A binder for a helical surface has to cover its nonpolar side chains while accommodating the polar and charged ones beside them. Here that surface belongs to a cnidarian mitochondrial import inner membrane translocase subunit, and the binder is a 76-residue minibinder with three helices.

Target sequence: MAGNDQMDAELQRFLAIEGQKAKFQQHVHNLTDICWDKCIEKSGSKLESKQQACLSNCVGRFIDVSNFVINRLSQKSG

Starting binder: PSELSIEDFVAFLRELPESFADAIESDDDDDDEDVRRVDTERANRFVVILRALVDLLDDDPDAGEALYKFFTKIFD

Modelled complex:
């Protein structure tokens, strides 16, 4: 039973971790759509440096919002 | 522990853009060019955003922890 029990637990851990990775990738896909919509107005297929900077700033704002939310929840819990 | 560690998360993030870019380059057997072109463009945009995320992780070590906490605590 130990082998079966360990295998089941490891399989469930593996699936949970793979699920977390997949969910993160989905959030990045959503972020990609948001940032592209904000920064790219139907220019050609090439990214200019101004557009690339806009995309980088968009990603940075997402991280800033994430940090702000976490800090607010920590204060509330604390 | 049944969740992704912060070290594994950061490593996954750092490898993800190149792994995904390699997958795009090797998956080129679809006969429908219109669908393949749209999928490839969307996939390339995803890689651009991933690289921007990794660049932020390189510039700010606190960014990785912020993303990890937000993703594992809020979205989970």
């Amino acid at each position: 039973m130990a082998g079966n029990d360990q295998m089941d637990a490891e399989l469930q851990r593996f699936l949970a971790i793979e699920g977390q990775k997949a969910k993160f990738q989905q959030h990045v896909h959503n972020l990609t759509d948001i940032c592209w919509d904000k920064c790219i107005e139907k220019s050609g297929s090439k990214l200019e440096s101004k557009q690339q900077a806009c995309l980088s700033n968009c990603v940075g704002r997402f991280i800033d919002v994430s940090n702000f939310v976490i800090n607010r929840l920590s204060q509330k819990s604390g | 522990p049944s969740e992704l560690s912060i070290e594994d998360f950061v490593a996954f993030l750092r490898e993800l853009p190149e792994s995904f870019a390699d997958a795009i380059e090797s998956d080129d057997d679809d006969d429908d060019e219109d669908v393949r072109r749209v999928d490839t463009e969307r996939a390339n945009r995803f890689v651009v955003i991933l690289r921007a995320l990794v660049d932020l992780l390189d510039d700010d070590p606190d960014a990785g922890e912020a993303l990890y906490k937000f993703f594992t605590k809020i979205f989970d």

All structures and binding changes described here are computed, not measured. Each variant is made from the working design, the best binder so far. Target residues are labelled as such; all others are the binder's.

## Variant 1

The binder bearing Arg42Tyr, Phe70Tyr and Ile74Thr is predicted to stick to the target worse than the starting design. On helix 2, position 42 trades a salt bridge with target Asp33 for a hydrogen bond to target His29. On helix 3, Phe70 and Ile74 together cover target Phe62, Val69, Ile70 and Leu73. Tyr70 instead lies against target Ile63 and Ser66, while Thr74 hydrogen-bonds to target His27. The new hydrogen bonds probably do not repay the lost nonpolar packing and charge pair.

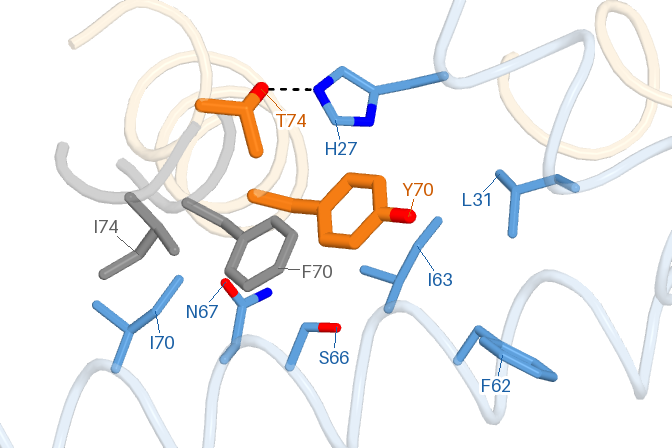
Phe70Tyr and Ile74Thr near target His27, Phe62 and Ile70, with old side chains gray, new ones orange and target residues blue. In every panel, a dashed line is a polar contact in that particular model; the discussion ignores those that don't recur across predictions.

## Variant 2

After Leu4Thr, Ala66Tyr and Phe71Leu, the binder is expected to hold on far more loosely. Originally, Leu4 in the opening loop rests on target Lys21, Ala66 grazes target Ser66 and Asn67, and Phe71 meets target Phe24 and His27. The variant cannot be placed reliably, so lost packing and crowding by tyrosine are only possible explanations.

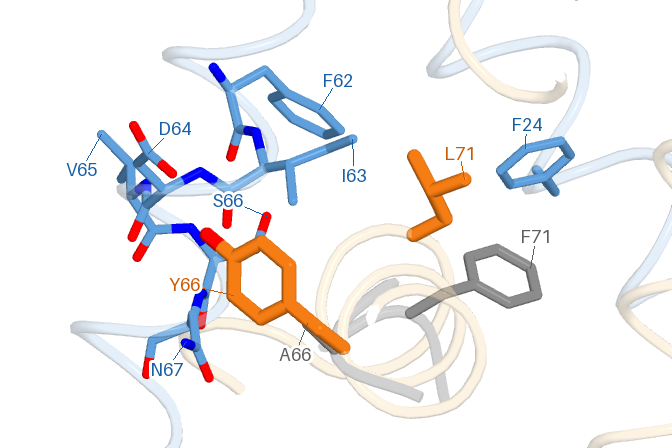
Phe71Leu and Ala66Tyr, laid onto the earlier design's pose, near target Phe24, Ser66 and Asn67.

## Variant 3

The Glu3Lys, Leu50Phe variant is predicted to bind far less strongly. Glu3 only brushes target Ile17 and Gln20, whereas Leu50 on helix 2 sits against target Val28. A rigid ring may not fit the leucine's space, but no dependable bound structure emerges to separate this from the charge reversal.

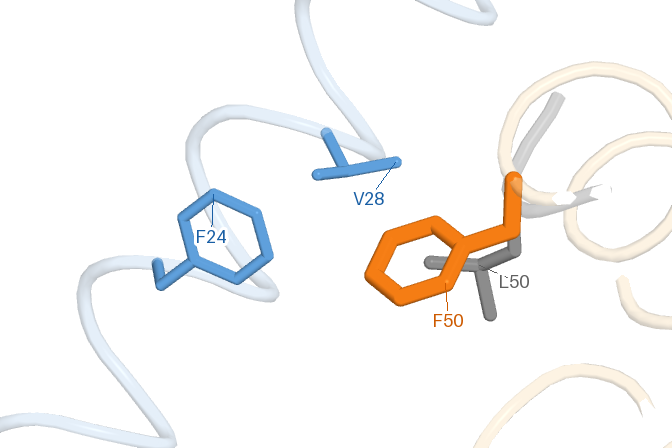
Leu50Phe beside target Phe24 and Val28.

## Variant 4

Compared with the working design, the binder carrying Phe12Asp, Leu67Met and Phe75Asn shows a loss of predicted affinity. On helix 1, Asp12 forms a salt bridge with target Lys21, replacing a ring that lay against target Lys21 and Gln25. Met67 keeps target Ile63 but loses target Phe62. Near the chain's end, Asn75 gives up packing with target His27 and a backbone hydrogen bond to target Lys23. One new charge pair seems a poor exchange for these contacts.

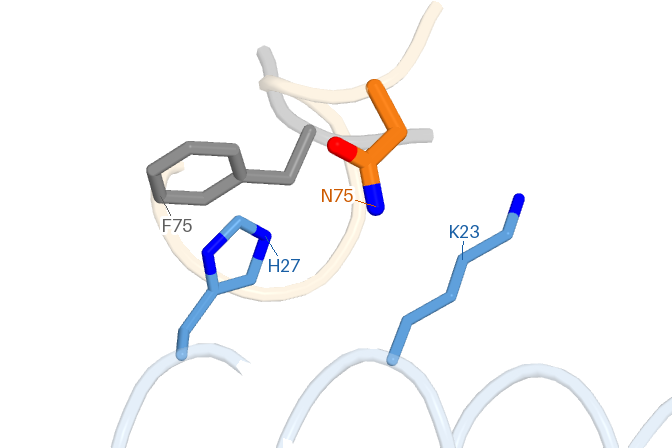
Phe75Asn beside target Lys23 and His27.

## Variant 5

With Ala52Gly, Lys69Tyr and Phe75Tyr, computed affinity declines sharply. Gly52 loses a light touch on target Ser56 and Val59, and Tyr69 hardly reaches target Ile70, where the lysine rested. Tyr75 contacts target His27 and Asn30 but lacks the backbone hydrogen bond to target Lys23. These modest changes do not fully explain so large a drop; glycine's flexibility may also destabilize helix 2.

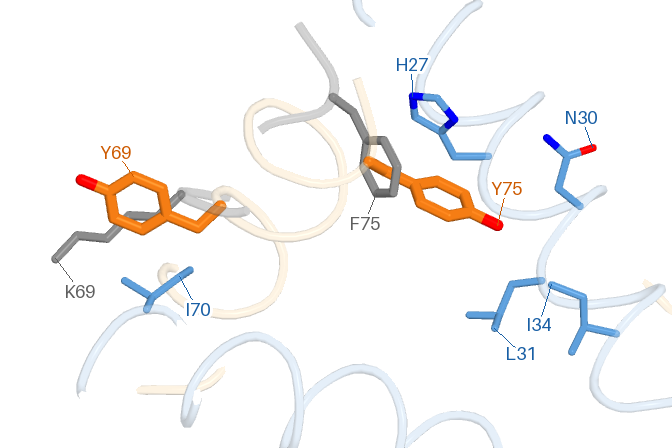
Phe75Tyr and Lys69Tyr near target His27, Asn30 and Ile70, with the old binder laid onto the new pose.

## Variant 6

For Phe12Trp with Asp39Arg, the predicted outcome is a gain of affinity. Trp12 keeps the contacts with target Lys21 and Gln25, and its larger ring also reaches target Phe24. Position 39 on helix 2 makes no lasting target contact before or after. The added aromatic packing is the likelier cause, though an indirect effect of charge remains possible. Both mutations enter the working design.

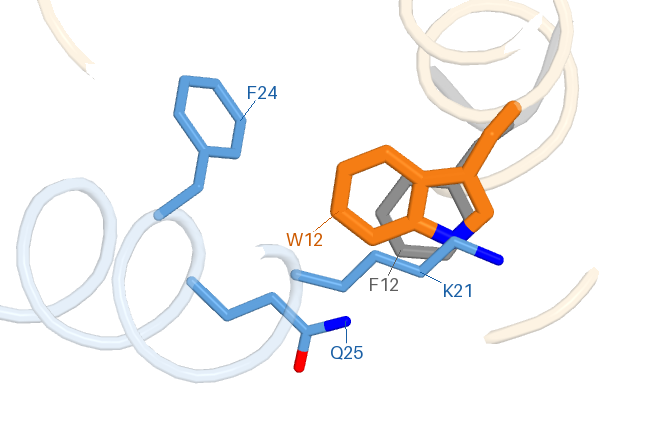
Phe12Trp beside target Lys21, Phe24 and Gln25.

## Variant 7

The binder bearing Trp12His and Phe70Leu is predicted to stick about as well as the working design. His12 still lies against target Lys21 and Phe24, and hydrogen-bonds to target Gln25. Leu70 keeps target Ser66 and exchanges target Val69 and Ile70 for target Ile63. A smaller ring at 12 and an aliphatic residue at 70 thus appear acceptable together, but neither is kept.

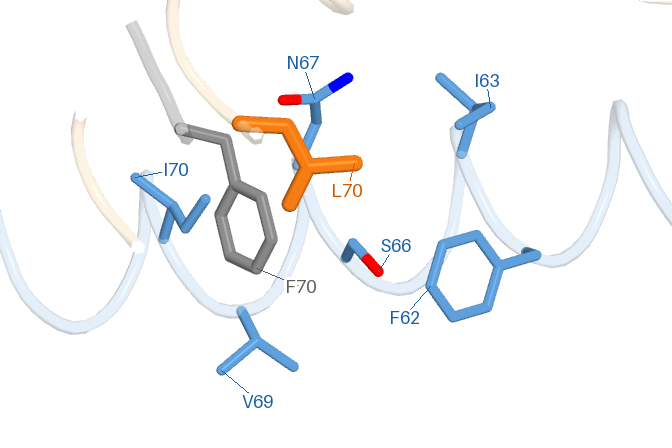
Phe70Leu near target Ile63, Ser66, Val69 and Ile70.

## Variant 8

After Ser2Ala, Leu4Ile and Lys69Arg, the modelled binder holds on about as tightly as before. Ala2 settles against target Arg13, which serine only skimmed. Ile4 retains target Ile17 but loses target Lys21 and the backbone hydrogen bond to target Gln20. Arg69 rests on target Ile70, as lysine did. The opening loop seems to tolerate some rearrangement, and the working design stays unchanged.

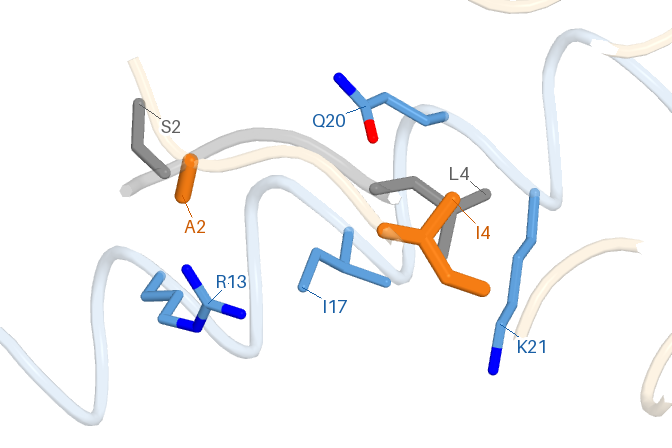
Leu4Ile and Ser2Ala near target Arg13, Ile17, Gln20 and Lys21.

## Variant 9

The Leu16Lys, Ala52Glu, Phe71Ala variant is expected to bind much less strongly. In the working design, Leu16 grazes target Gln25, Ala52 sits on target Val59, and Phe71 contacts target Phe24, His27 and Phe62. The variant's position on the target is uncertain. Placing a carboxylate against valine and removing a ring from an aromatic cluster could each be costly.

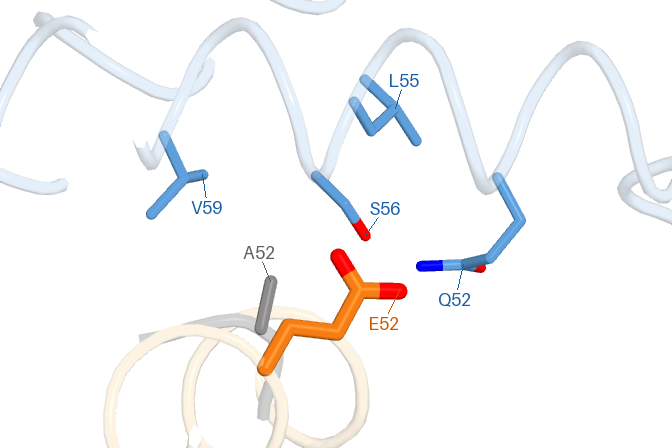
Ala52Glu, laid onto the earlier design's pose, near target Leu55, Ser56 and Val59.

## Variant 10

The binder carrying Glu3Thr, Val48Ile and Lys69Arg shows essentially no change in predicted affinity. Thr3 hydrogen-bonds to target Gln20, which glutamate scarcely reached. Ile48 covers target Trp36 and Leu47 just as valine does, and Arg69 again keeps target Ile70. An extra hydrogen bond need not help, perhaps because it replaces bonds to water. None of these mutations is retained.

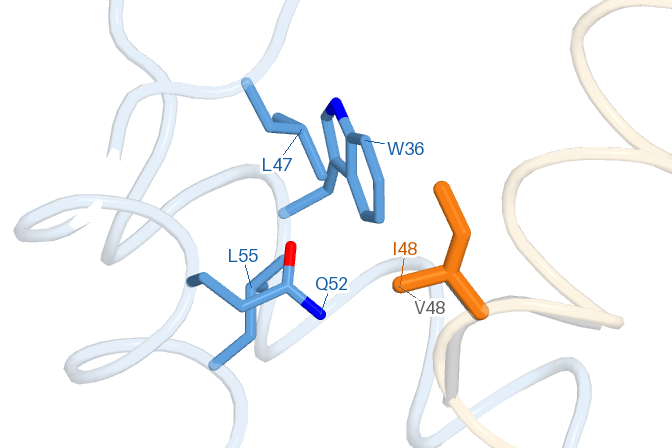
Val48Ile beside target Trp36 and Leu47.

## Variant 11

With Arg45Gly and Leu67Ala, computed affinity falls steeply. Arg45 lies against target Trp36, a suitable partner for its long chain and flat cationic tip. Gly45 makes only glancing contacts, and neighboring Val48 and Ile49 also lose that tryptophan. Ala67 no longer reaches target Phe62 and Ile63. Both truncations remove packing, so either may be responsible.

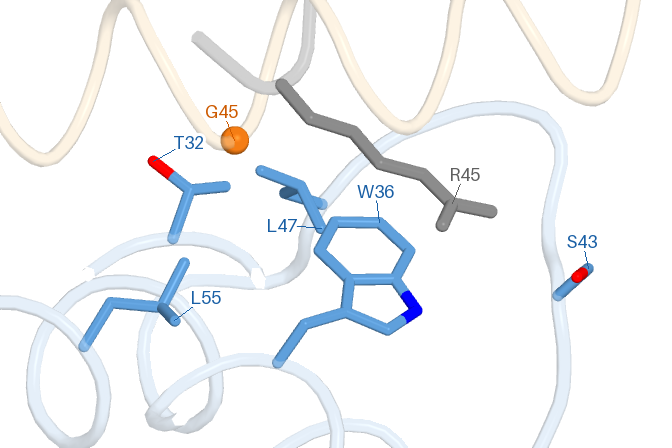
Arg45Gly near target Thr32, Trp36, Leu47 and Leu55.

## Variant 12

For Leu53Met, Leu56Ile and Ala63Arg, the prediction is a gain of affinity. On helix 2, Met53 keeps target Val28 and Val59 and reaches target Phe62 instead of target Ile63. Ile56 preserves contact with target Val59 and Ile63. On helix 3, where alanine merely brushed target Ile63, Arg63 lies along target Gly60 and Ile63 and forms a salt bridge with target Asp64.

Leu67 and Phe70 now meet target Phe24 as well, although Leu4 loses target Gln20 and Lys21. Arginine plausibly suits a nonpolar patch bordered by an acid, but its contribution cannot be separated from the repacking. All three mutations join the working design.

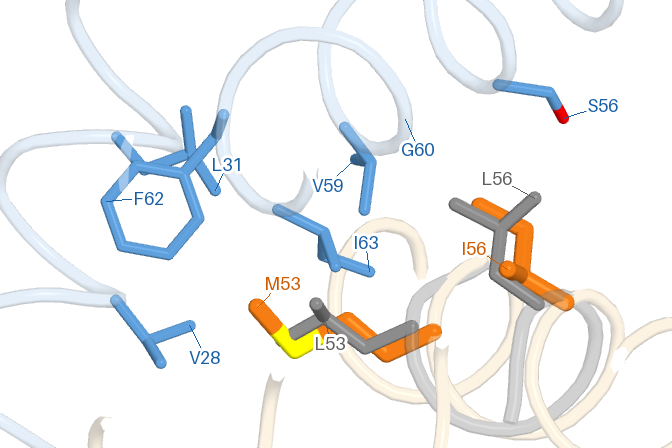
Leu53Met and Leu56Ile near target Val28, Val59, Phe62 and Ile63.

## Variant 13

The binder bearing Leu4Met, Phe46Ile and Phe70Ser is predicted to stick worse than the working design. Met4 adds a contact with target Lys21. Ile46 keeps target His29 and gains target Thr32, but gives up target Gln25 and Val28. Ser70 only skims the surface, whereas Phe70 engages target Phe24, His27, Phe62 and Ser66. Losing two rings probably outweighs the added loop contact.

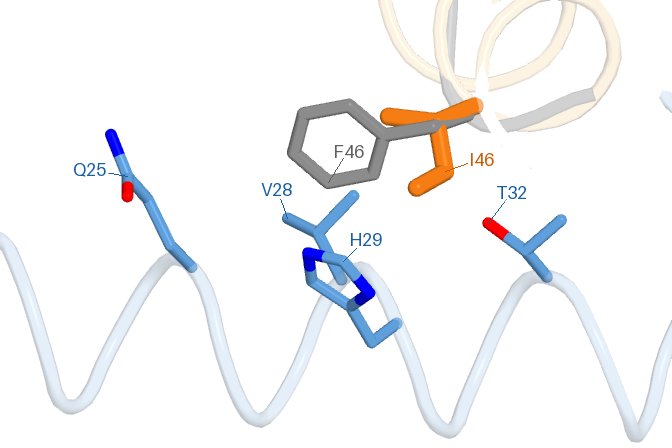
Phe46Ile beside target Gln25, Val28, His29 and Thr32.

## Variant 14

After Asn44Arg and Val48Ile, the binder is expected to hold on about as tightly as the working design. Asn44 has no stable target partner, and arginine only just reaches target Ser45. Ile48 again matches valine's contacts with target Trp36 and Leu47, so its extra carbon appears to add little. Neither mutation is adopted.

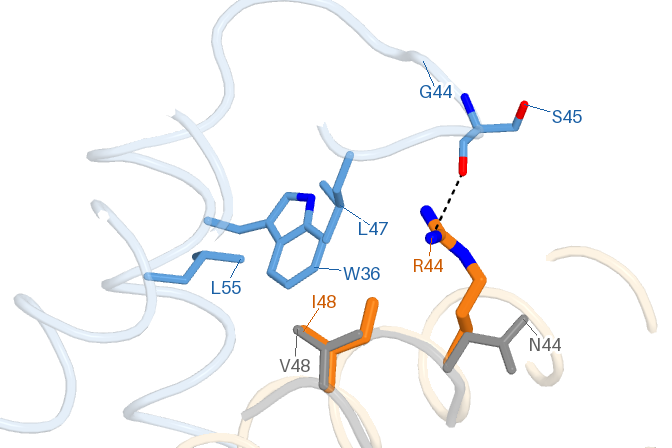
Val48Ile and Asn44Arg near target Trp36, Ser45 and Leu47.

## Variant 15

The Phe9Asn, Arg45Met variant is predicted to bind far less strongly. It alters two separate contacts: Phe9 on helix 1 with target Phe24, and Arg45 with target Trp36. No reliable bound arrangement is found. Asparagine presumably covers an aromatic ring poorly, and methionine lacks the positive charge that can draw arginine to tryptophan.

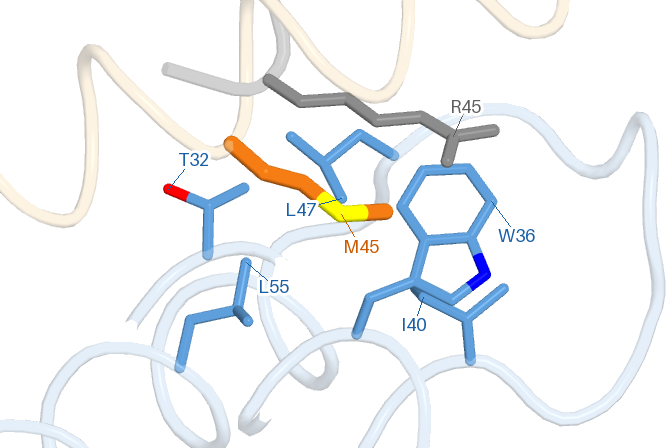
Arg45Met near target Thr32, Trp36 and Leu47.

## Variant 16

Compared with the working design, the binder carrying Val48Met, Phe71Asp and Thr72Ser shows a loss of modelled affinity. Met48 retains target Trp36 and Leu47. Asp71 still touches target Gln20 and Phe24 and hydrogen-bonds to the former, but loses target Lys21. Ser72 lacks threonine's backbone hydrogen bond to target Gln20. A carboxylate replacing a ring beside target Phe24 is a likely cost, and these mutations are dropped.

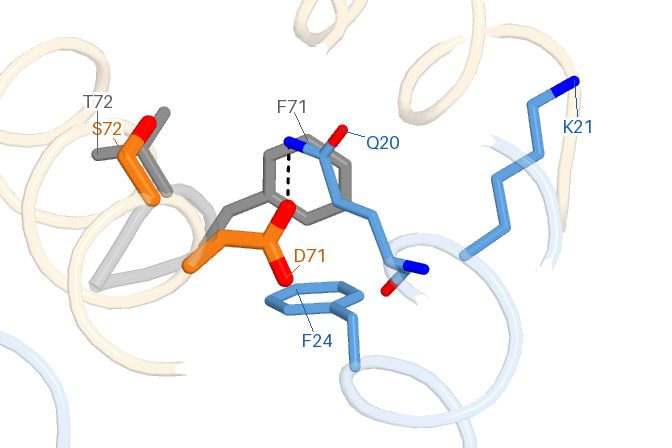
Phe71Asp and Thr72Ser beside target Gln20, Lys21 and Phe24.

## What the predictions favor

The best design overall is variant 12, which carries Phe12Trp, Asp39Arg, Leu53Met, Leu56Ile and Ala63Arg. Its interface is modelled with confidence, and it is predicted to bind better than the starting design.

Final binder: PSELSIEDFVAWLRELPESFADAIESDDDDDDEDVRRVRTERANRFVVILRAMVDILDDDPDRGEALYKFFTKIFD

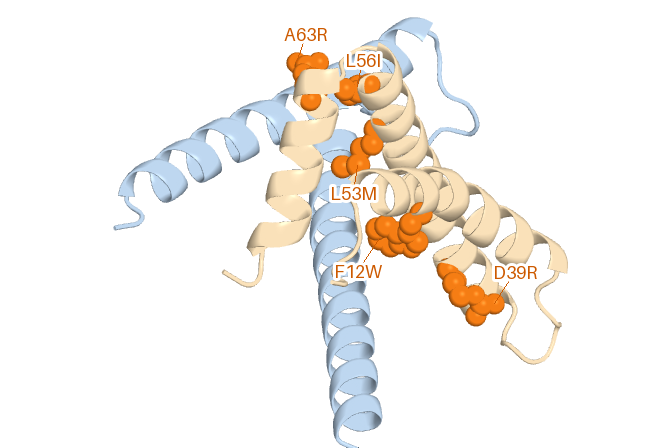
The final complex, with the target pale blue, the binder pale orange and side chains that differ from the start as orange spheres.

Because every variant combines mutations, preferences at single positions are inferences. The predictions favor a nonpolar cluster around target Phe24, built from Phe9, Trp12, Leu13, Leu67, Phe70, Phe71 and Ile74. Position 12 does best with a ring that reaches that phenylalanine, either tryptophan or histidine. Position 71 favors phenylalanine, while position 70 accepts phenylalanine or leucine.

Along helix 2, they favor Arg45 and valine or isoleucine at 48 against target Trp36. Phe46, Ile49, Leu50, Met53 and Ile56 cover the surface around target Val28 and Val59, with alanine retained at 52. On helix 3, Arg63 offers both packing and a positive charge for target Asp64.

The changes to avoid are those that accompany predicted losses: small polar or acidic replacements for interface phenylalanines, glycine in helix 2, a shortened side chain at 67, and possibly new rings at 50 or 66. Polar contacts appear most useful when the nonpolar packing around them is preserved.